The target is a DNA-binding transcriptional regulator of the MarR family, from Actinomycetes. The site is a mostly helical surface where acidic side chains surround small hydrophobic patches, with a few arginines nearby.

The target sequence, possibly one domain of the protein: MAADLPAPGVSFLLTQLGTHAAAKFAARVGELDLTPPQVGMLRMIAAKPGLSQQALAGHLGMLPSKVVAFVDELEGRGLVTRTRSSRDRRVHELALTEEGTELLGDVHAVANEHEADFCRALDQDDRTRLKALLERLANSHGLTPGVHPGYRTIR

The starting design, an 86-residue minibinder: SDDKLIKKTQRKLQRFIIDAKAEIVRNNKLSDEQYEELKALEDRLKESIKEKVKKLGVKASDKKVTRKIKDEAIDALAEFEKSVKQ

Predicted complex (target, then binder):
Amino acid sequence: MAADLPAPGVSFLLTQLGTHAAAKFAARVGELDLTPPQVGMLRMIAAKPGLSQQALAGHLGMLPSKVVAFVDELEGRGLVTRTRSSRDRRVHELALTEEGTELLGDVHAVANEHEADFCRALDQDDRTRLKALLERLANSHGLTPGVHPGYRTIR
Amino acid sequence: SDDKLIKKTQRKLQRFIIDAKAEIVRNNKLSDEQYEELKALEDRLKESIKEKVKKLGVKASDKKVTRKIKDEAIDALAEFEKSVKQ
Repeated sequence: MAADLPAPGVSFLLTQLGTHAAAKFAARVGELDLTPPQVGMLRMIAAKPGLSQQALAGHLGMLPSKVVAFVDELEGRGLVTRTRSSRDRRVHELALTEEGTELLGDVHAVANEHEADFCRALDQDDRTRLKALLERLANSHGLTPGVHPGYRTIR
Repeated sequence: SDDKLIKKTQRKLQRFIIDAKAEIVRNNKLSDEQYEELKALEDRLKESIKEKVKKLGVKASDKKVTRKIKDEAIDALAEFEKSVKQ
């Protein structure tokens, strides 16, 4: 008698789908010459103008040296400005440029397309319900809403 | 520089295609074949926009010309959506 493979559980499906979704998203934002961590940085800087570079590292759970390198690249592209704090000259405060704000708009469009494509097998009611269930699970595990988990694995 | 203008314009026009495709996918129950056809159409339109804007050079700032490029691409997506809804 041949044994059937066991039906996958919720946690396995989440791992499988999460890995797939992350790869698709990375490819899409790569067309804008951005990595997913840089997208997260642009979003955070836009949401919190004047955020320090050190605070950004804390919010994203990234090594300060990694944040410095990514911010240097974004500044070199004219997407972010960095100014020294008047209170502590060792601290840099971050803001998006006009070009950075426009590029973030392009990121939003790409993310919206990614969501539509990823969920196309589900109707709107199913999408709404699934989102609510995933948010409940994320909350029960103490995950920060809207923080991409992949940032913590970037070295 | 001309390269920055061209790339910015290409992204701006391609954004309309991206948004239109997302709306078509969201508002229709596409078969797998129809979805693959839409993906192929999107790719062709994005490449066409890229080529047309590159040929414009500094004229990529001319809103009348770039609007025509956008409108032609959007019309192609609208025709696709009509065919799906029939």

Every structure and binding effect described here is a computational prediction, not a measurement. Each round mutates the binder and compares it with the baseline, the best design so far.

## Round 1: positions 11 and 21

Is binding diminished in the Arg11Tyr/Lys21Phe variant? Yes, it is predicted to fall. In the binder's first helix, Arg11 grazes target Leu32, Leu103 and Asp106, while Lys21 forms salt bridges with target Glu113 and Asp117. Phenylalanine cannot make those bridges, but the variant has no reliable pose, and neither mutation can be singled out.

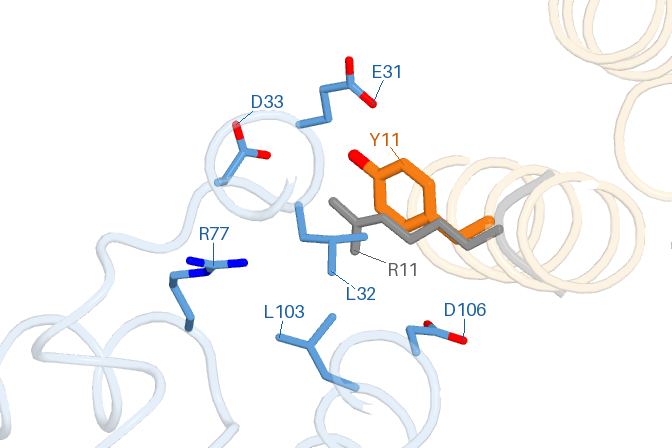
Arg11Tyr, laid onto the baseline pose, near target Leu32, Leu103 and Asp106, with the old side chain gray, the new one orange and the target blue. Only one of the repeated predictions is pictured each time, with dashes for its possible hydrogen bonds; the text counts only contacts that most of the models share.

## Round 2: position 18

Could Ile18Leu cost the binder some of its grip? Yes, the modelled grip loosens. Ile18, in the first helix, rests against target Ala109, Val110 and Glu113. Leucine is similarly greasy but branches differently and may fit less well, though its placement is uncertain.

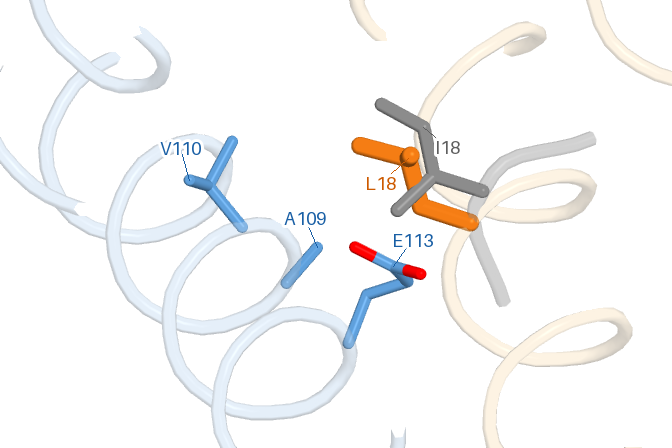
Ile18Leu beside target Ala109, Val110 and Glu113.

## Round 3: positions 18, 26 and 42

Does Ile18Glu/Arg26Gly/Glu42Met leave binding intact? No, predicted binding is badly impaired, and no convincing pose emerges. Glu18 would put a negative charge beside target Glu113, and Gly26 gives up arginine's hydrogen bond to target Asn112. Either could outweigh removing the second helix's Glu42, which sits unfavorably close to target Glu113.

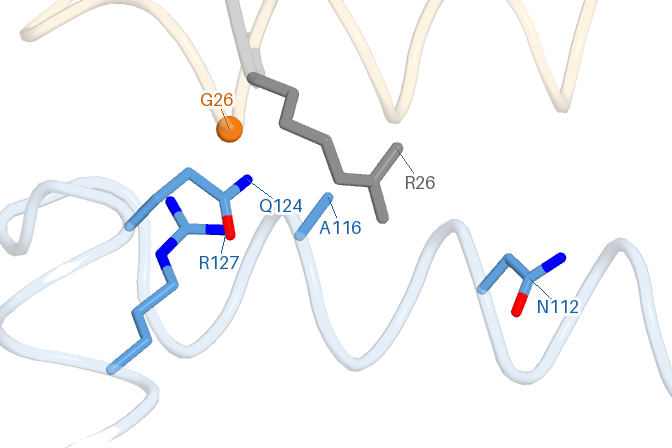
Arg26Gly with target Asn112 and Arg127.

## Round 4: position 11

Is Arg11His enhancing, neutral or detrimental for affinity? Detrimental, by prediction. Histidine is shorter than arginine and mostly uncharged, so it may lose the light contact with target Leu32, Leu103 and Asp106. There is no dependable pose to confirm this.

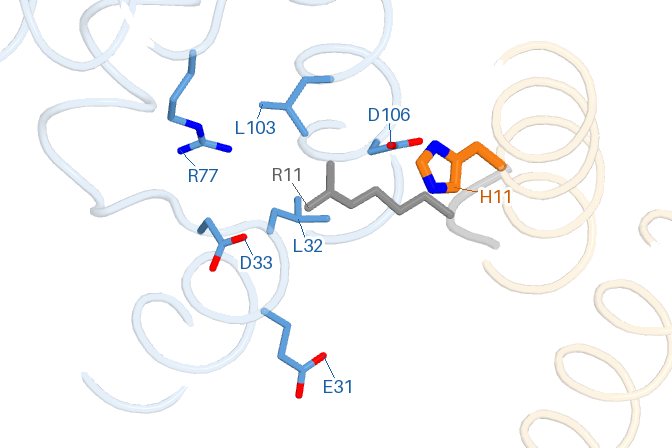
Arg11His near target Leu32, Leu103 and Asp106.

## Round 5: position 21

What does Lys21Leu do to binding? Binding is expected to weaken, and the pose becomes uncertain. Leucine removes a positive charge near target Arg28, but offers nothing polar to target Glu113 and Asp117, lysine's salt-bridge partners. That is probably a poor trade.

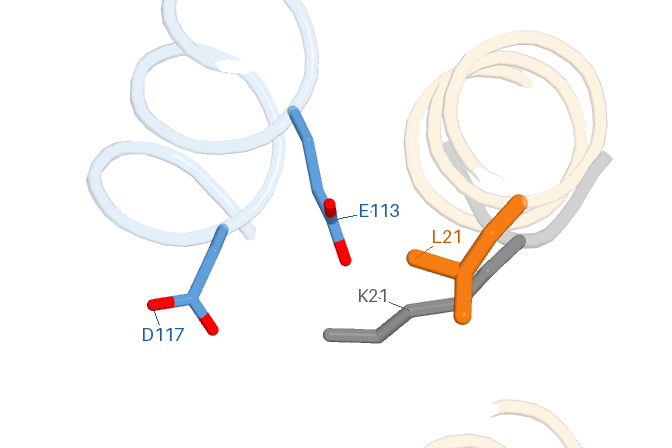
Lys21Leu facing target Glu113 and Asp117.

## Round 6: positions 19, 25 and 26

Is binding diminished by Asp19Glu/Val25Phe/Arg26Met? Yes, sharply, in the prediction. Binder Asp19 only brushes target Ala109, Val25 nestles against target Ala116 and Arg120, and Arg26 hydrogen-bonds to target Asn112. Phenylalanine may crowd valine's spot, and methionine cannot keep that bond, but without a trustworthy pose the cause stays open.

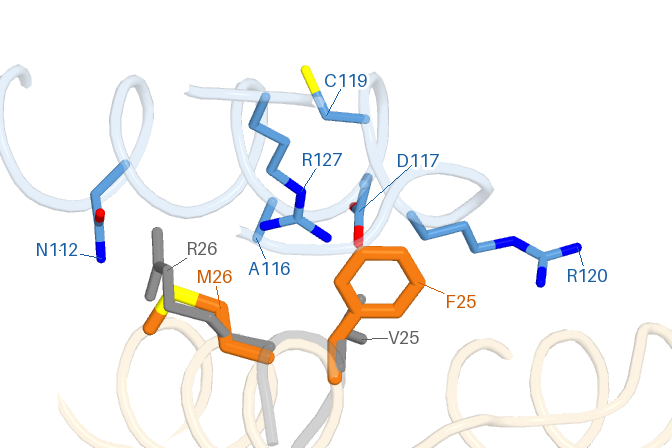
Val25Phe and Arg26Met, laid onto the baseline pose, near target Asn112, Ala116 and Arg120.

## Round 7: position 15

Could Arg15Asn loosen the binder's hold? Yes, the computed hold weakens, and the binder finds no clear placement. Arg15, in the first helix, lies across target Gly105, Asp106 and Ala109 and forms a salt bridge with Asp106. Short, neutral asparagine probably supplies neither the reach nor the attraction.

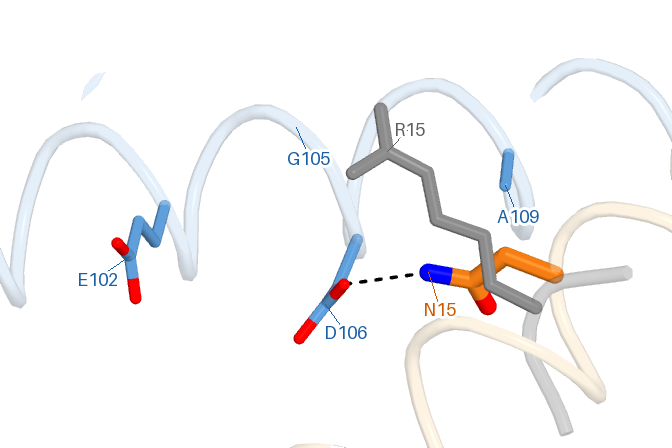
Arg15Asn opposite target Gly105, Asp106 and Ala109.

## Round 8: position 21

Does Lys21Tyr leave binding intact? Yes, and it is predicted to improve it. Lysine's salt bridges go, but so does its repulsion from target Arg28. The ring lies against target Glu113 and Asp117, and the tyrosine hydrogen-bonds to Asp117. Packing combined with a polar tip seems to be what counts, since leucine and phenylalanine both lack that tip. Tyr21 joins the baseline.

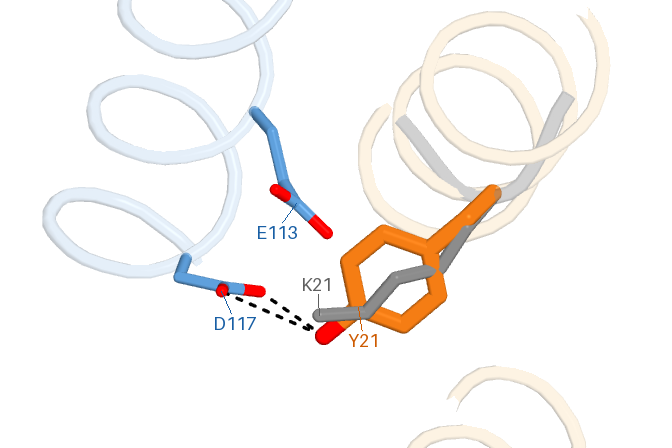
Lys21Tyr with target Glu113 and Asp117.

## Round 9: positions 11, 30 and 42

Is Arg11Tyr/Leu30Ala/Glu42Pro enhancing, neutral or detrimental? Strongly detrimental, as modelled, with no reliable pose. In the baseline, Arg11 skims target Leu103 and Asp106, and the backbone of loop residue Leu30 hydrogen-bonds to target Arg120. Proline removes Glu42's repulsion from target Glu113 but could disrupt the second helix. The individual effects cannot be separated.

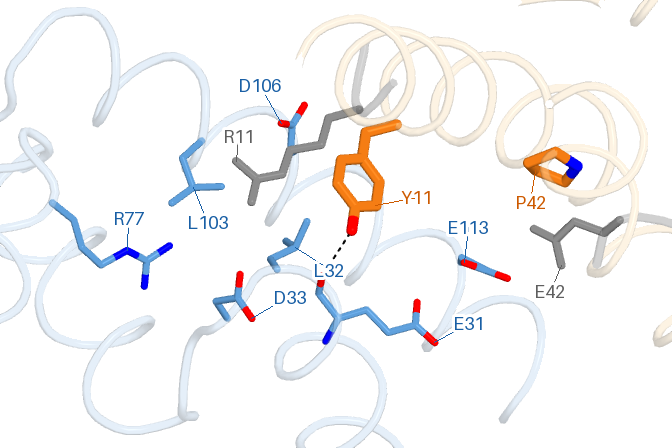
Arg11Tyr and Glu42Pro with target Leu103, Asp106 and Glu113.

## Round 10: positions 8 and 18

What consequence does Lys8Arg/Ile18Arg have for binding? Predicted binding becomes much stronger. Arg18 lies along target Ala109, Val110 and Glu113, much as isoleucine did, and adds salt bridges to target Glu31 and Glu113. Arg8, early in the first helix, only grazes target Glu99 and Glu102, where lysine made salt bridges.

Elsewhere, binder Arg11 settles against target Leu103 and binder Lys46 pairs with target Glu31, while binder Arg26 loses its bond to target Asn112. The contacts point toward Arg18, though neither mutation is tested alone. Both are carried forward.

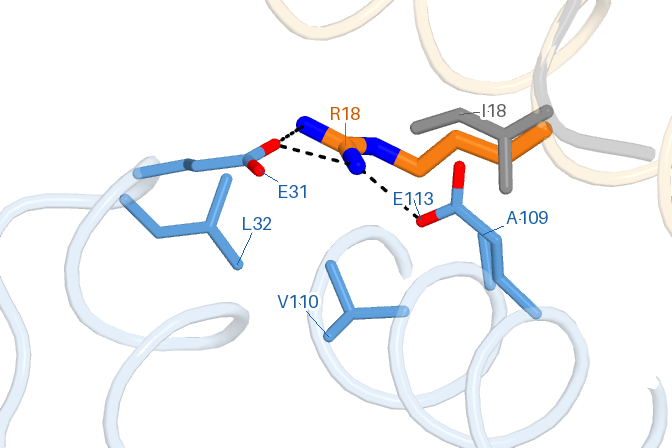
Ile18Arg among target Glu31, Ala109, Val110 and Glu113.

## Round 11: positions 11, 16 and 42

Is binding diminished in the Arg11Tyr/Phe16Ser/Glu42Lys variant? No, it is computed to be enhanced. Tyr11 gives up the salt bridges arginine now makes with target Glu99 and Asp106, but keeps the packing against target Leu32 and Leu103 and hydrogen-bonds to target Asp33. Lys42 turns repulsion from target Glu113 into a salt bridge, albeit near positive target Arg28. Position 16 makes no lasting contact before or after.

Binder Lys7 also pairs with target Asp33, and binder Arg8 engages target Glu102 and Asp106. All three mutations enter the baseline and share the credit. Tyr11 appeared in two losing variants, so its company may matter.

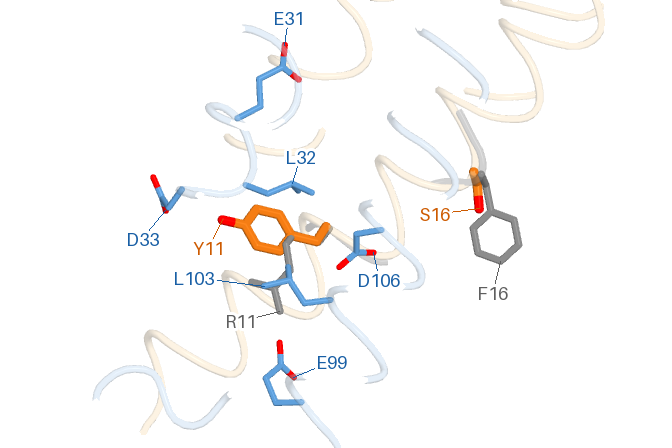
Arg11Tyr and Phe16Ser, with target Leu32, Asp33 and Leu103.

## Round 12: position 30

Could Leu30Glu cost the binder some grip? Yes, the predicted grip slackens. Glutamate keeps the loop's backbone hydrogen bond to target Arg120 and adds a salt bridge to it, and binder Arg26 is no longer close to like-charged target Arg127. These changes look favorable, so the contacts do not explain the loss.

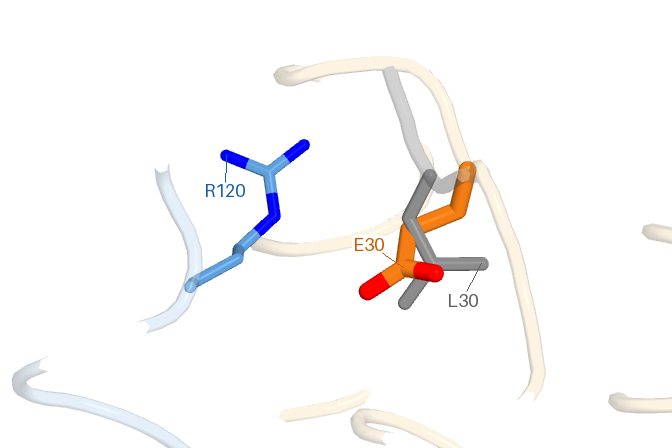
Leu30Glu next to target Arg120.

## Round 13: positions 7 and 25

Does binding survive Lys7Gln/Val25Lys intact? No, it is expected to suffer heavily, and the pose is unresolved. Gln7 forfeits the salt bridge to target Asp33. Lys25 brings a long, positive side chain to where valine meets target Ala116 and positive Arg120. Either could do the damage.

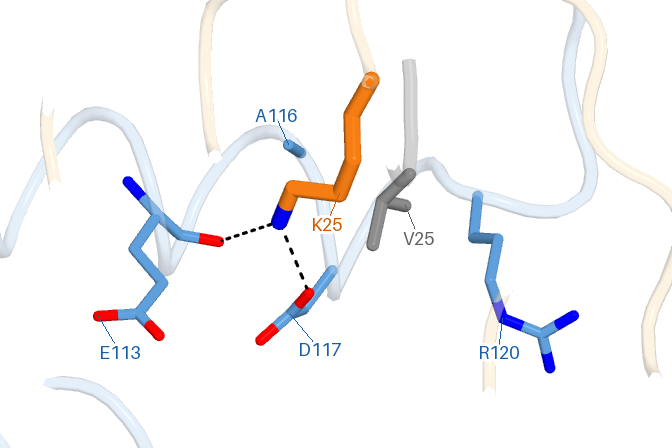
Val25Lys near target Ala116 and Arg120.

## Round 14: position 8

Is Arg8Leu enhancing, neutral or detrimental? Severely detrimental to modelled affinity. Arg8 forms salt bridges with target Glu99 and Asp106 and leans on Glu102, whereas leucine only rests against Glu99. Binder Tyr11 gains a hydrogen bond to the backbone of target Leu32, and binder Arg26 leaves target Arg127, but neither compensates. This acidic patch appears to need a positive partner.

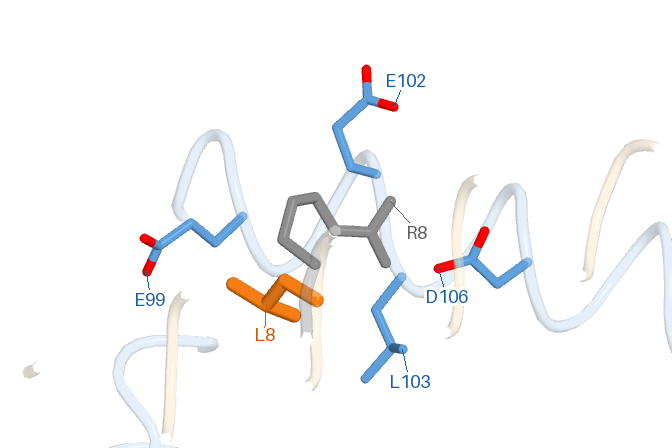
Arg8Leu facing target Glu99, Glu102 and Asp106.

## Round 15: positions 4, 12 and 30

How does Lys4Tyr/Lys12Met/Leu30Ile affect binding? Computed binding becomes weaker. Tyr4 gains packing against target Glu99, Met12 brushes target Asp106 as lysine did, and Ile30 keeps the backbone bond to target Arg120. Binder Tyr11 also bonds to the backbone of target Leu32. No lost contact accounts for the result, though removing lysines may reduce the general attraction to this acidic surface.

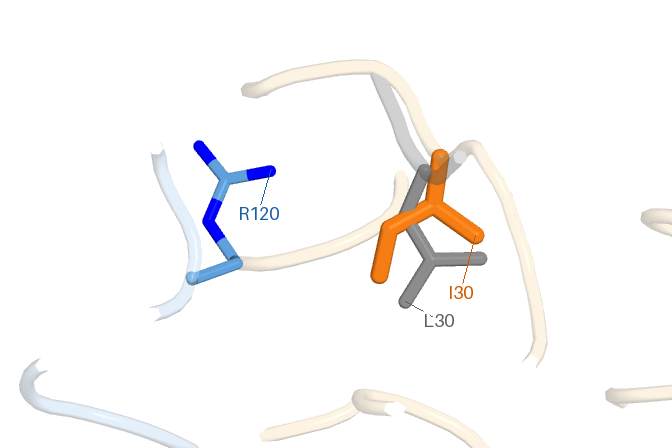
Leu30Ile beside target Arg120.

## Round 16: positions 30 and 31

Is binding diminished by Leu30Glu/Ser31Glu? Yes, the predicted drop is large, and no credible pose remains. Both loop residues border target Arg120, Leu30 through its backbone and Ser31 only lightly. The loss exceeds that of Leu30Glu alone, suggesting that the second glutamate adds harm, perhaps by crowding negative charge beside binder Asp32.

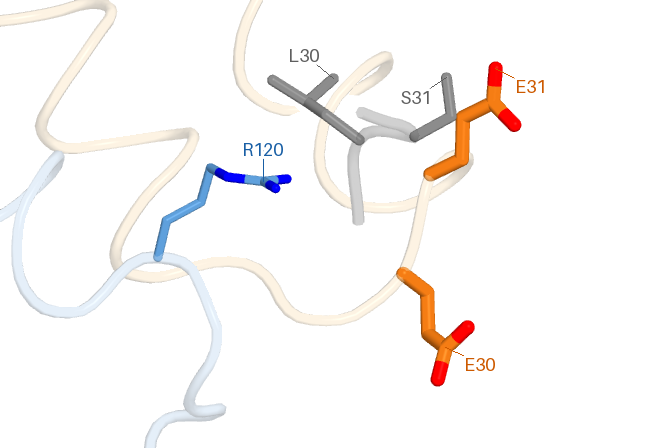
Leu30Glu and Ser31Glu, laid onto the baseline pose, near target Arg120.

## Round 17: position 15

Could Arg15Asn cost the current baseline some of its grip? Yes, a great deal of its predicted grip, along with any firm placement. Arg15 still covers target Gly105, Asp106 and Ala109 and pairs with Asp106, and now also engages target Glu102 through a salt bridge and a hydrogen bond to its backbone. With more to lose, the penalty is plausibly larger than in round 7.

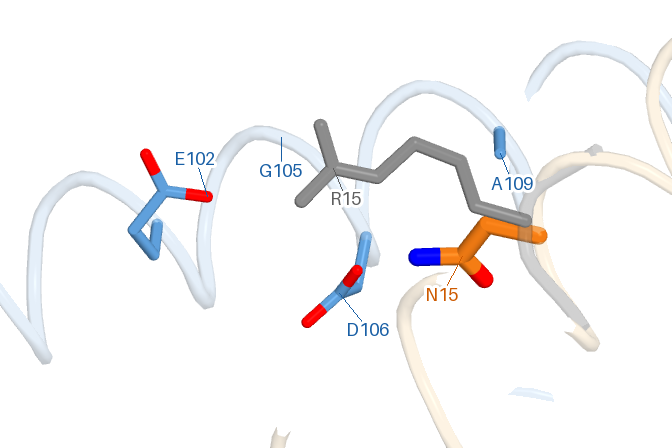
Arg15Asn, laid onto the baseline pose, by target Glu102, Gly105, Asp106 and Ala109.

## Round 18: positions 18 and 35

Does Arg18Lys/Tyr35Phe leave binding intact? No, modelled binding is greatly impaired, and the pose is uncertain. Lysine keeps the charge but may not span target Glu31 and Glu113 as arginine's broad tip does. In the second helix, Tyr35 rests on target Arg120 and hydrogen-bonds to target Asp117, a bond phenylalanine cannot make. Either conservative-looking change could be responsible.

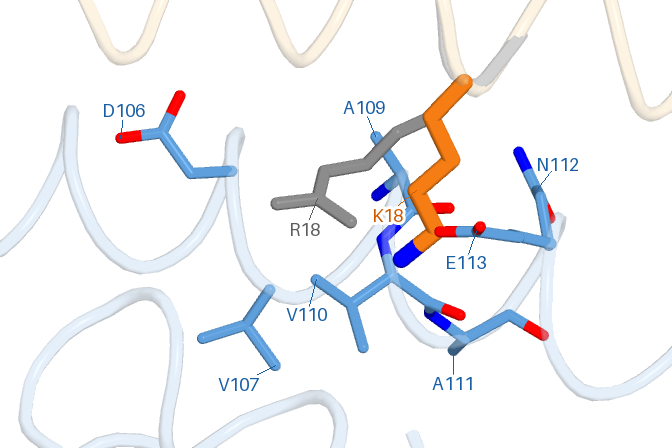
Arg18Lys, laid onto the baseline pose, near target Ala109, Val110 and Glu113.

## What this target wants

The best design comes from round 11 and carries Lys8Arg/Arg11Tyr/Phe16Ser/Ile18Arg/Lys21Tyr/Glu42Lys. It has a confidently modelled interface and is predicted to bind far better than the start.

Its sequence: SDDKLIKRTQYKLQRSIRDAYAEIVRNNKLSDEQYEELKALKDRLKESIKEKVKKLGVKASDKKVTRKIKDEAIDALAEFEKSVKQ

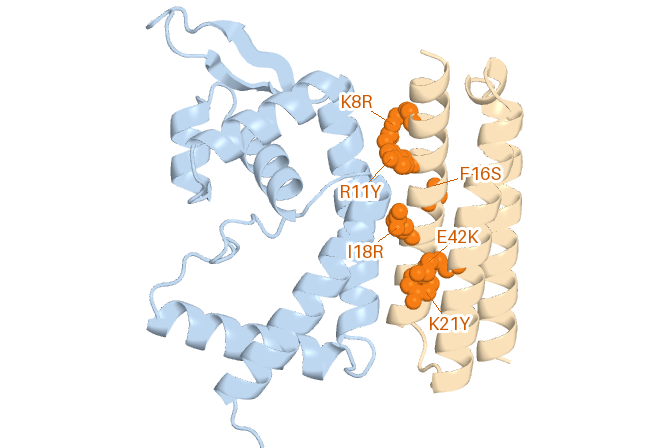
The final complex, with the target pale blue, the binder pale orange and side chains that differ from the start as orange spheres.

The predictions favor long, positive side chains facing the target's acids. Binder Arg8 and Arg15 serve the target's Glu99, Glu102 and Asp106 patch, and single mutations support both. Binder Arg18 combines packing with salt bridges to target Glu31 and Glu113, joined by binder Lys42 and Lys46, while binder Lys7 meets target Asp33.

They also favor tyrosine where a ring can pack and hydrogen-bond at once, most clearly at binder position 21, with less direct support at 11 and 35. Around target Arg120, they favor keeping the binder's compact Val25, its Leu30 loop and its salt-bridging Asp32.

The changes to avoid, by these predictions, are neutral replacements for Arg8 or Arg15, a purely greasy residue at 21 and extra acids in the loop. Bulk or charge at 25, an acid at 18 and proline in the second helix are also suspect, though each is tested only alongside other mutations.